# Mutating a minibinder against a C1q domain protein

The target is a C1q domain protein from Eubacteriales.

Target sequence: MQVQLQGSSGGTVANNVNVLFDTVINSPSANITYNAGTGTFFVQQPGNYLISWWVNTDGAGAETTVNFGIRVLSGSVFPSVFASSPSPVTTLQLNGSVLLTVTGTPTTFSLFNNSGATVSYGTSDVQANLVIIGLT

Starting binder sequence: SKELRDQLYQFLQQNQQNLKNLEDMLRRVQQRGQGGEGERDREAAIEHLRRQIEQQQQLNRAVLELLRQS

Computed backbone of the complex, before any changes:
């Protein structure tokens, strides 16, 4: 599955809020589903998964670094994978990847703002991208 | 499987476009010429973008290895 955020050029995401990807680029299997209202992904089968994501950001305010990561909301437990900006006032892309072993199903996860402040999205045509691929 | 390979190829295509965007961001930051405190922020941004480019390139290599095995 691949999803993108395309409708939030110059928009924001609050602290502890999920990135709300608004565009499904590809969804080849019913095993992986996405709820655009909540920003949540559902994985229905055990196995190994590749998750790769990026977010174009325009900063979080003068005193706060930008931080985004994957959180598991239910099902299998994984280490959270986070990416941080090097400084508070930076127009940058953050990216991360994780190899995920799903053992309990359904497993639910999201990409979220963990910065401690509201983050501005970049002004590019695509503000965020997430890919999840079942390897097994 | 054909479905897995199709997804991995699509991922590589999208990641190549993202690498181009990161390289464009890096060029813009490098061209901004600043001294003093602005120079420290510029240097930090350059280092971050180089690290992000390297991470995306490493991910591409890992995906290419998966394609070779599939």
């Amino acid at each position: 599955m691949q999803v993108q955020l395309q409708g939030s050029s110059g928009g924001t995401v609050a602290n502890n809020v999920n990135v709300l990807f608004d565009t499904v680029i590809n969804s080849p299997s019913a095993n992986i589903t996405y709820n655009a209202g909540t920003g949540t992904f559902f994985v229905q089968q055990p196995g190994n998964y590749l998750i790769s994501w990026w977010v174009n950001t325009d900063g979080a305010g003068a005193e706060t670094t930008v931080n985004f990561g994957i959180r598991v909301l239910s099902g299998s437990v994984f280490p959270s994978v986070f990416a941080s900006s090097p400084s508070p006032v930076t127009t940058l892309q953050l990216n991360g990847s994780v190899l995920l072993t799903v053992t309990g199903t359904p497993t639910t996860f999201s990409l979220f703002n963990n910065s401690g402040a509201t983050v501005s999205y970049g002004t590019s045509d695509v503000q965020a991208n997430l890919v999840i691929i079942g390897l097994t | 499987s054909k479905e897995l390979r199709d997804q991995l190829y699509q991922f590589l295509q999208q990641n190549q476009q993202n690498l181009k965007n990161l390289e464009d961001m890096l060029r813009r930051v490098q061209q901004r010429g600043q001294g003093g405190e602005g120079e420290r922020d510029r240097e930090a941004a350059i280092e971050h973008l180089r690290r992000q480019i390297e991470q995306q390139q490493q991910l591409n290599r890992a995906v290419l290895e998966l394609l070779r095995q599939s």

All structures and outcomes here are computed predictions, not laboratory measurements.

## Trial 1: F11L/V29Y

What happens when binder position 11 shrinks and position 29 grows?

Result: Predicted affinity increases greatly, and this becomes the baseline. Val29 had no steady contact, whereas Tyr29 reaches target Leu92 and hydrogen-bonds to the Thr91 backbone. Leu11 gives up target Ser52 but stays on hydrophobic Val131 and Ile133. Either mutation could supply the gain.

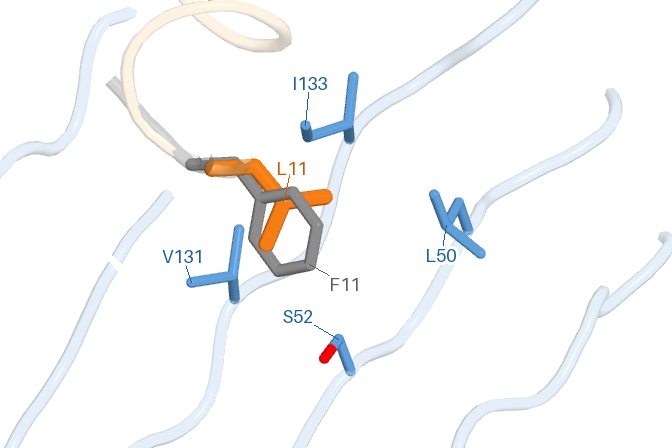
F11L, with the old side chain gray, the new one orange, and target Ser52, Val131 and Ile133 blue. Each close-up shows one of several predicted models, with close polar atoms joined by dashes; the text counts only contacts that most of the models share.

## Trial 2: Q7L/D41E

How does the binder fare with leucine at 7 and a longer acid at 41?

Result: It comes out far behind the baseline in the prediction. Gln7 lay against target Pro28 and Ile133, and Asp41 hydrogen-bonded to target Ser87. The variant cannot be placed reliably, so its contacts offer no explanation.

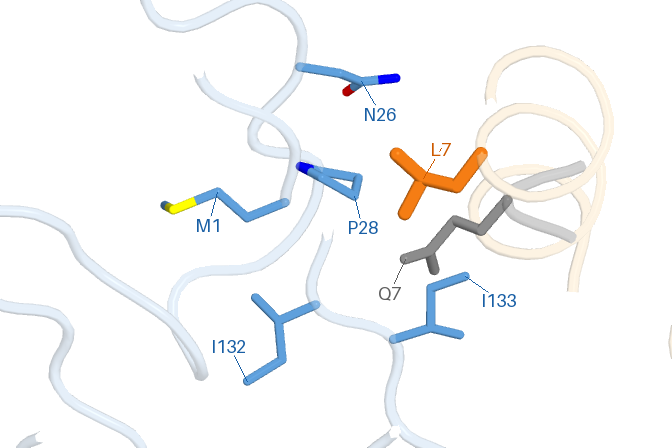
Q7L beside target Asn26, Pro28 and Ile133.

## Trial 3: G38L/A62F

What do two larger hydrophobic residues do in the binder's second helix?

Result: Computed binding goes up, and both mutations join the baseline. Unlike alanine, Phe62 reaches target Leu99, and binder Leu66 now meets target Leu135. Position 38 has no lasting contact before or after. Extra hydrophobic burial is a plausible cause, though replacing glycine may also steady the helix.

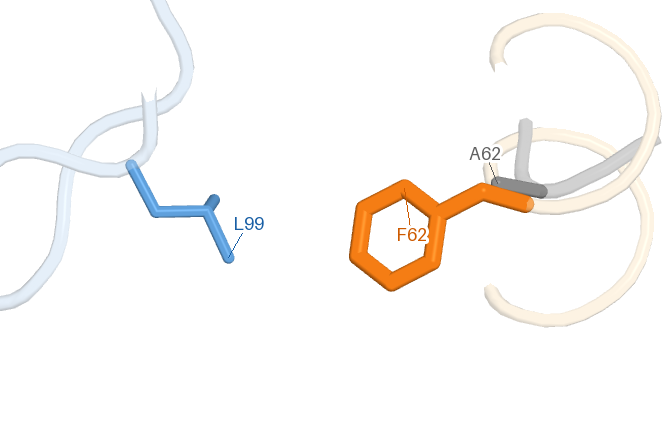
A62F beside target Leu99.

## Trial 4: E3D/D41K

What follows from shortening the binder's acid at 3 and reversing the charge at 41?

Result: The variant is superior by the score and becomes the baseline. Asp41 rested on target Pro86; Lys41 instead forms a salt bridge with target Glu63 and lies against Val89. Asp3 loses a faint contact with target Pro28. Charge pairing probably helps, although it is not tested alone.

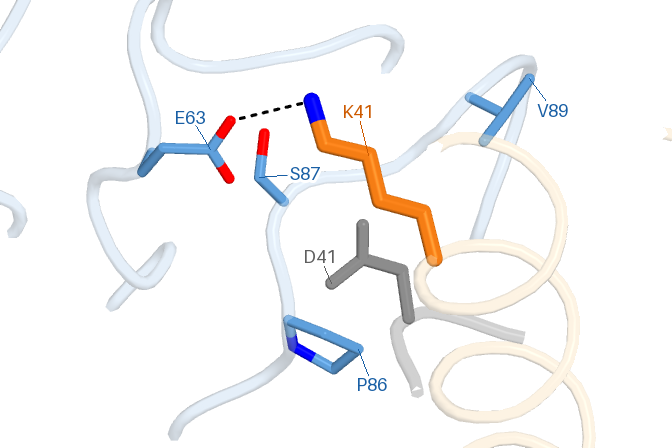
D41K among target Glu63, Pro86 and Val89.

## Trial 5: Q7E/L11F

What if binder position 7 turns acidic while phenylalanine returns to 11?

Result: Predicted affinity decreases, so the baseline stays. Glu7 still touches target Ile133, and Phe11 regains target Ser52. Farther away, binder Gln52 and Gln55 each lose a hydrogen bond to target Asn95, suggesting a shift in how the helices sit.

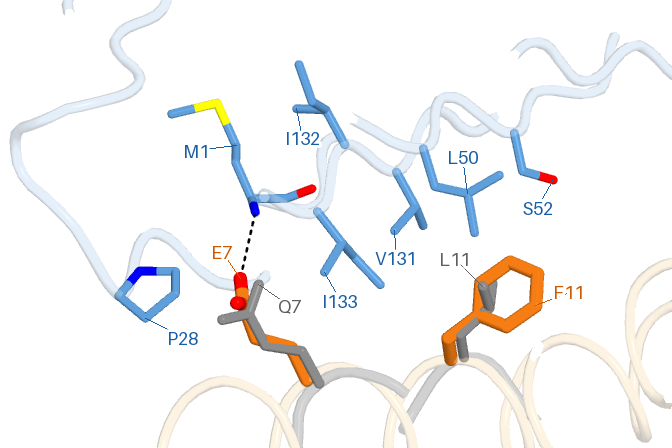
Q7E/L11F near target Pro28, Ser52, Val131 and Ile133.

## Trial 6: L11F/Q52A

How does binder Phe11 do when paired with alanine at 52?

Result: This pair is inferior by the score. Phe11 again reaches target Ser52, but Ala52 only grazes target Asn95. Gln52 had packed against target Leu94 and hydrogen-bonded to both the backbone and side chain of Asn95, so removing its amide is a likely cost.

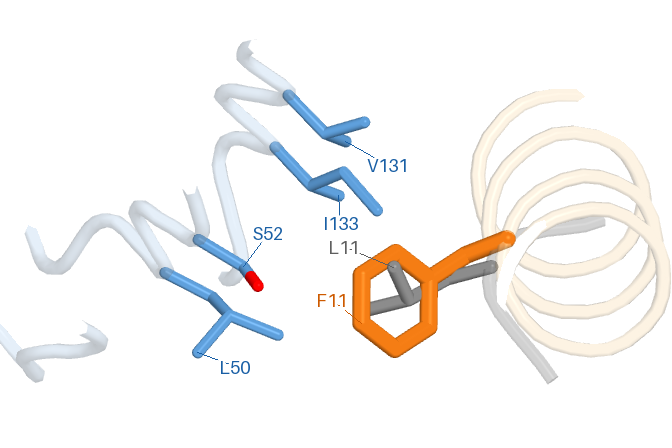
L11F with target Ser52, Val131 and Ile133.

## Trial 7: L4F/L8I

What comes of reshaping two leucines near the binder's N-terminus?

Result: Computed binding goes down sharply. Both leucines only brushed the target, whereas Phe4 and Ile8 settle on target Ile133, with Phe4 also on Leu135. However, binder Lys41 loses its salt bridge and Gln55 its bond to target Asn95. Closer packing here may unsettle polar contacts elsewhere.

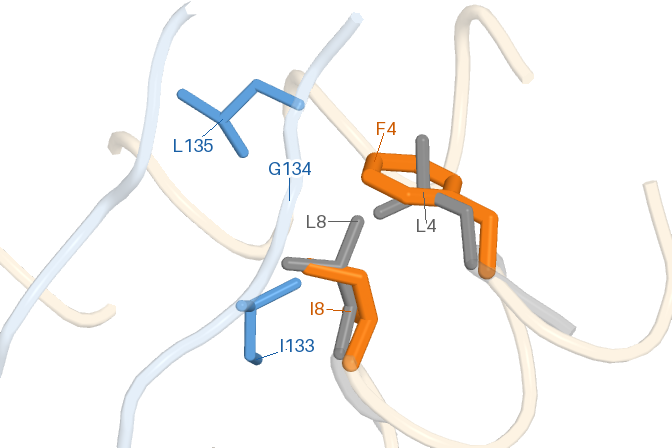
L4F/L8I beside target Ile133, Gly134 and Leu135.

## Trial 8: L22F/V63Y

How do aromatic rings at binder positions 22 and 63 compare with the baseline?

Result: They come out far behind in the prediction. Phe22 keeps target Gln93 and adds Asn95, while Tyr63 firms up a marginal contact with target Leu50. Yet binder Lys41 loses its salt bridge, and Gln52 loses target Leu94 and a bond to Asn95. The added bulk may displace the binder.

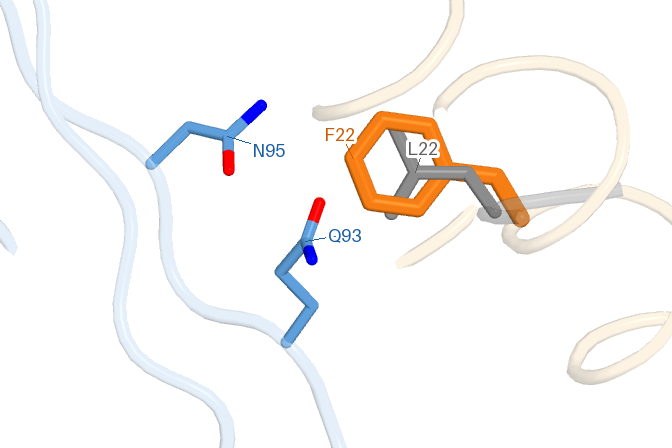
L22F next to target Gln93 and Asn95.

## Trial 9: L8N/Q52F

What if binder position 8 becomes polar and 52 aromatic?

Result: Predicted affinity decreases steeply. No dependable bound arrangement emerges, so any reason is an inference. Phenylalanine cannot replace Gln52's side-chain hydrogen bonds to target Asn95, and asparagine favors a helix less than Leu8, which only skimmed target Ile133.

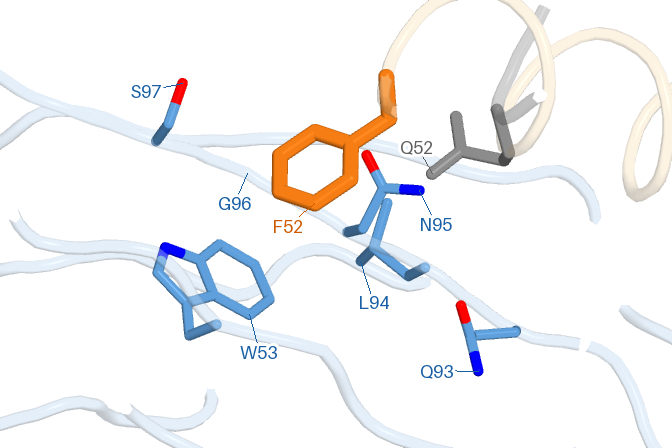
Q52F laid onto the baseline's pose, near target Gln93, Leu94 and Asn95.

## Trial 10: N15H/L22D

What do a histidine and an aspartate do in the binder's first helix?

Result: The design is far inferior by the score. His15 turns a glancing contact with target Ser52 into a hydrogen bond. Asp22 hardly reaches target Gln93, where leucine had packed, and binder Asn18 loses target Trp54 and Gln93. A short, charged side chain may cover this surface poorly.

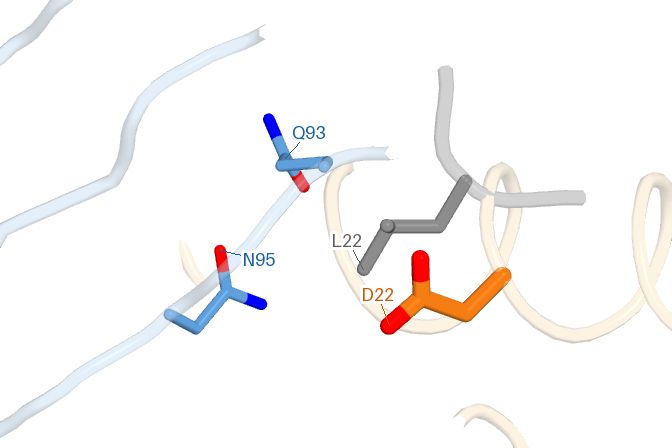
L22D beside target Gln93 and Asn95.

## Trial 11: L4R/M25L

How does the binder respond to arginine at 4 and leucine at 25?

Result: Computed binding goes down a long way. Arg4 rests on target Leu135, which Leu4 only grazed. Met25 spanned target Leu92 and Gln93, but Leu25 reaches only Leu92, and binder Tyr29 loses its bond to the target's Thr90 backbone. Methionine's flexible reach may matter.

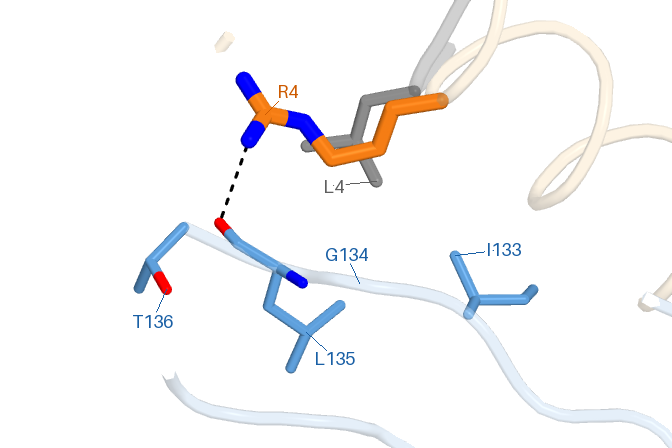
L4R near target Ile133, Gly134 and Leu135.

## Trial 12: Q7S/Q52I

What happens when two binder glutamines become serine and isoleucine?

Result: The variant comes out well behind in the prediction. Ser7 retains target Ile133. Ile52 lies against target Gln93 and Asn95 without glutamine's hydrogen bonds, and binder Lys41 loses its salt bridge. Packing alone seems a poor substitute for the amide at 52.

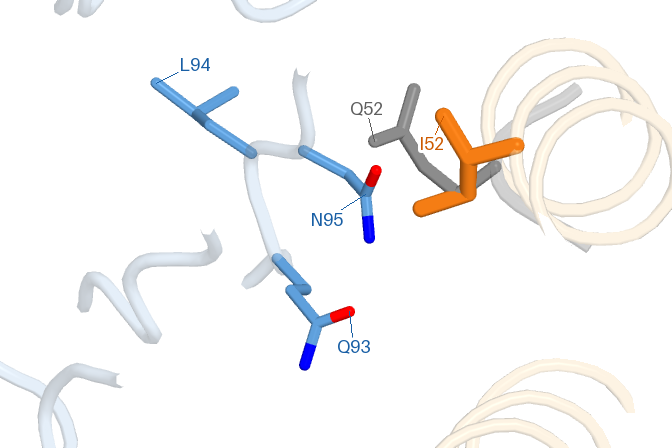
Q52I with target Gln93, Leu94 and Asn95.

## Trial 13: N18H/L59F

What is the effect of rings at binder positions 18 and 59?

Result: Predicted affinity decreases greatly. His18 preserves asparagine's contacts with target Trp54 and Gln93, and Phe59 adds target Ser52 to leucine's Leu50 and Ser97. Binder Gln52 and Gln55 each lose a bond to target Asn95, perhaps because the larger residues alter the fit.

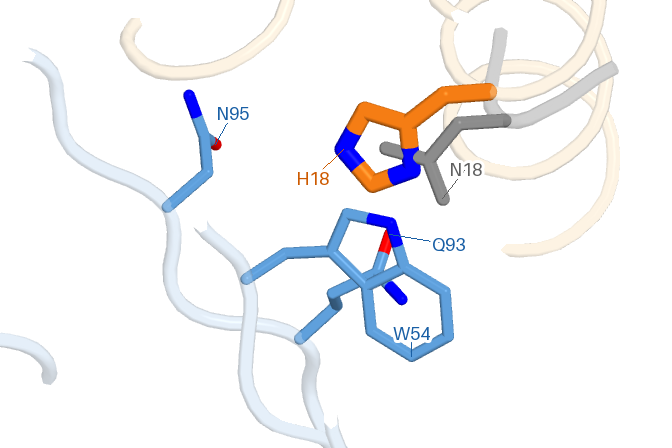
N18H beside target Trp54, Gln93 and Asn95.

## Trial 14: N18D/R42Q

What if the binder gains an acid at 18 and sheds a positive charge at 42?

Result: By the score, it is markedly inferior. Asp18 hydrogen-bonds to target Trp54 instead of Gln93, and Gln42 loses arginine's faint contact with target Val89. Binder Lys41 also leaves Val89. The changed bonding or the more negative charge could be responsible.

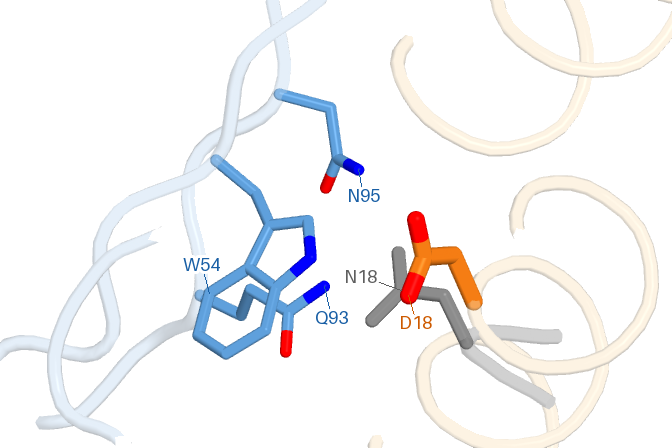
N18D near target Trp54, Gln93 and Asn95.

## Trial 15: K41R/L49G

How do arginine at binder position 41 and glycine at 49 fare?

Result: Computed binding goes down. Arg41 keeps lysine's contacts with target Glu63 and Val89, while Gly49 gives up leucine's packing against target Leu92. Glycine is the likelier cause, since it removes hydrophobic cover and can loosen a helix.

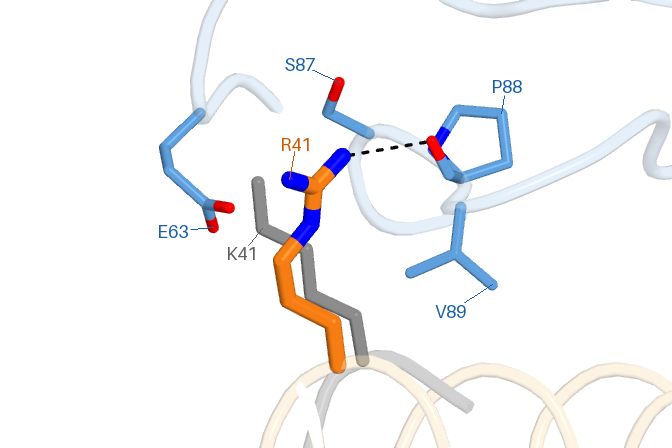
K41R with target Glu63, Pro88 and Val89.

## Trial 16: L4W/L11I

What do tryptophan at 4 and isoleucine at 11 do to the binder?

Result: It comes out far behind in the prediction. Trp4 is as peripheral as leucine was, merely brushing target Gly134, and Ile11 keeps target Val131 and Ile133. These contacts explain little, though elsewhere binder Gln7, Met25 and Tyr29 each lose an interaction.

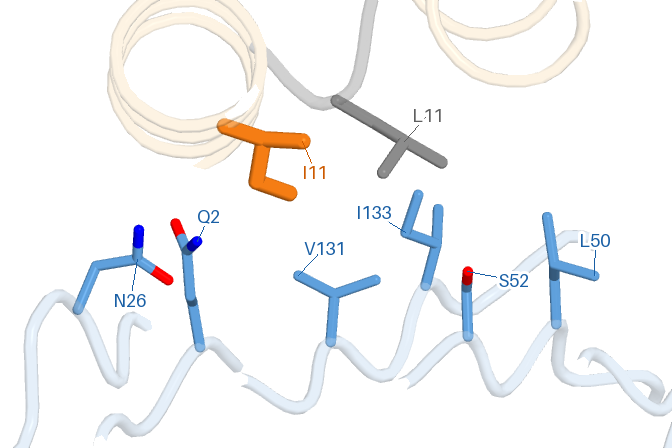
L11I beside target Ser52, Val131 and Ile133.

## Trial 17: Q10L/N18H

What happens when binder His18 is paired with leucine at 10?

Result: Predicted affinity decreases sharply. Leu10, like glutamine, scarcely meets target Asn26. His18 keeps target Trp54 and Gln93 and adds a hydrogen bond to Asn95, but binder Gln55 loses its own bond there and Lys41 loses its salt bridge. The new bonds may not repay those losses.

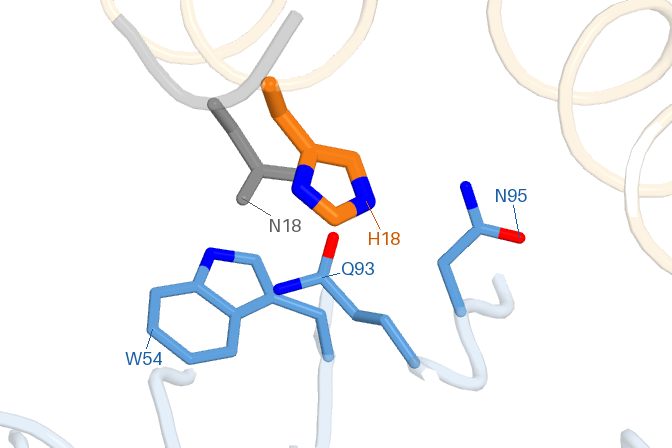
N18H among target Trp54, Gln93 and Asn95.

## The final design

The best design is the baseline from trial 4, carrying E3D/F11L/V29Y/G38L/D41K/A62F. Its predicted affinity is far above that of the starting binder, and its interface is modelled with confidence.

Final sequence: SKDLRDQLYQLLQQNQQNLKNLEDMLRRYQQRGQGGELERKREAAIEHLRRQIEQQQQLNRFVLELLRQS

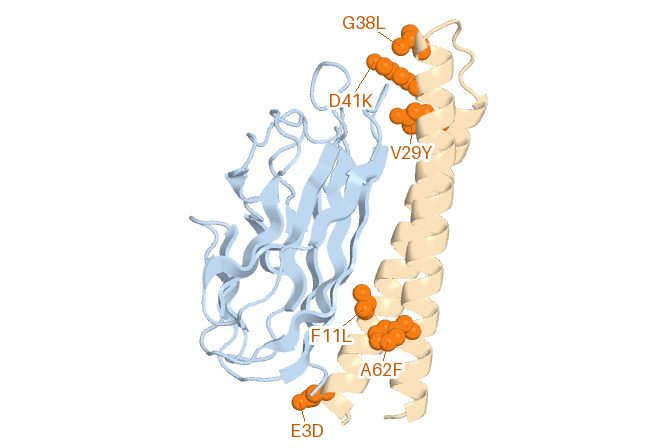
The final complex, with the target pale blue, the binder pale orange and the mutated side chains as orange spheres.

## What this target wants from a binder

The predictions favor a polar center on the target's strands: binder Gln52 and Gln55 bonding to target Asn95, and binder Asn18 against target Trp54 and Gln93. Beside it, they favor binder Leu22 on target Gln93, and binder Met25, Tyr29, His48 and Leu49 around target Leu92. A positive side chain at binder position 41 pairs with target Glu63.

At the other end, hydrophobic residues are favored: binder Leu11 on target Val131 and Ile133, and binder Leu59, Phe62 and Leu66 on target Leu50, Leu99 and Leu135, respectively.

The predictions argue against replacing binder Gln52 or Asn18, enlarging position 4, putting a ring or an acid at 22, or removing the side chain at 49. Because the mutations come in pairs, these preferences remain inferences. Added contacts often accompany weaker predicted binding when existing hydrogen bonds or the salt bridge are lost, so each mutation is best judged across the whole interface.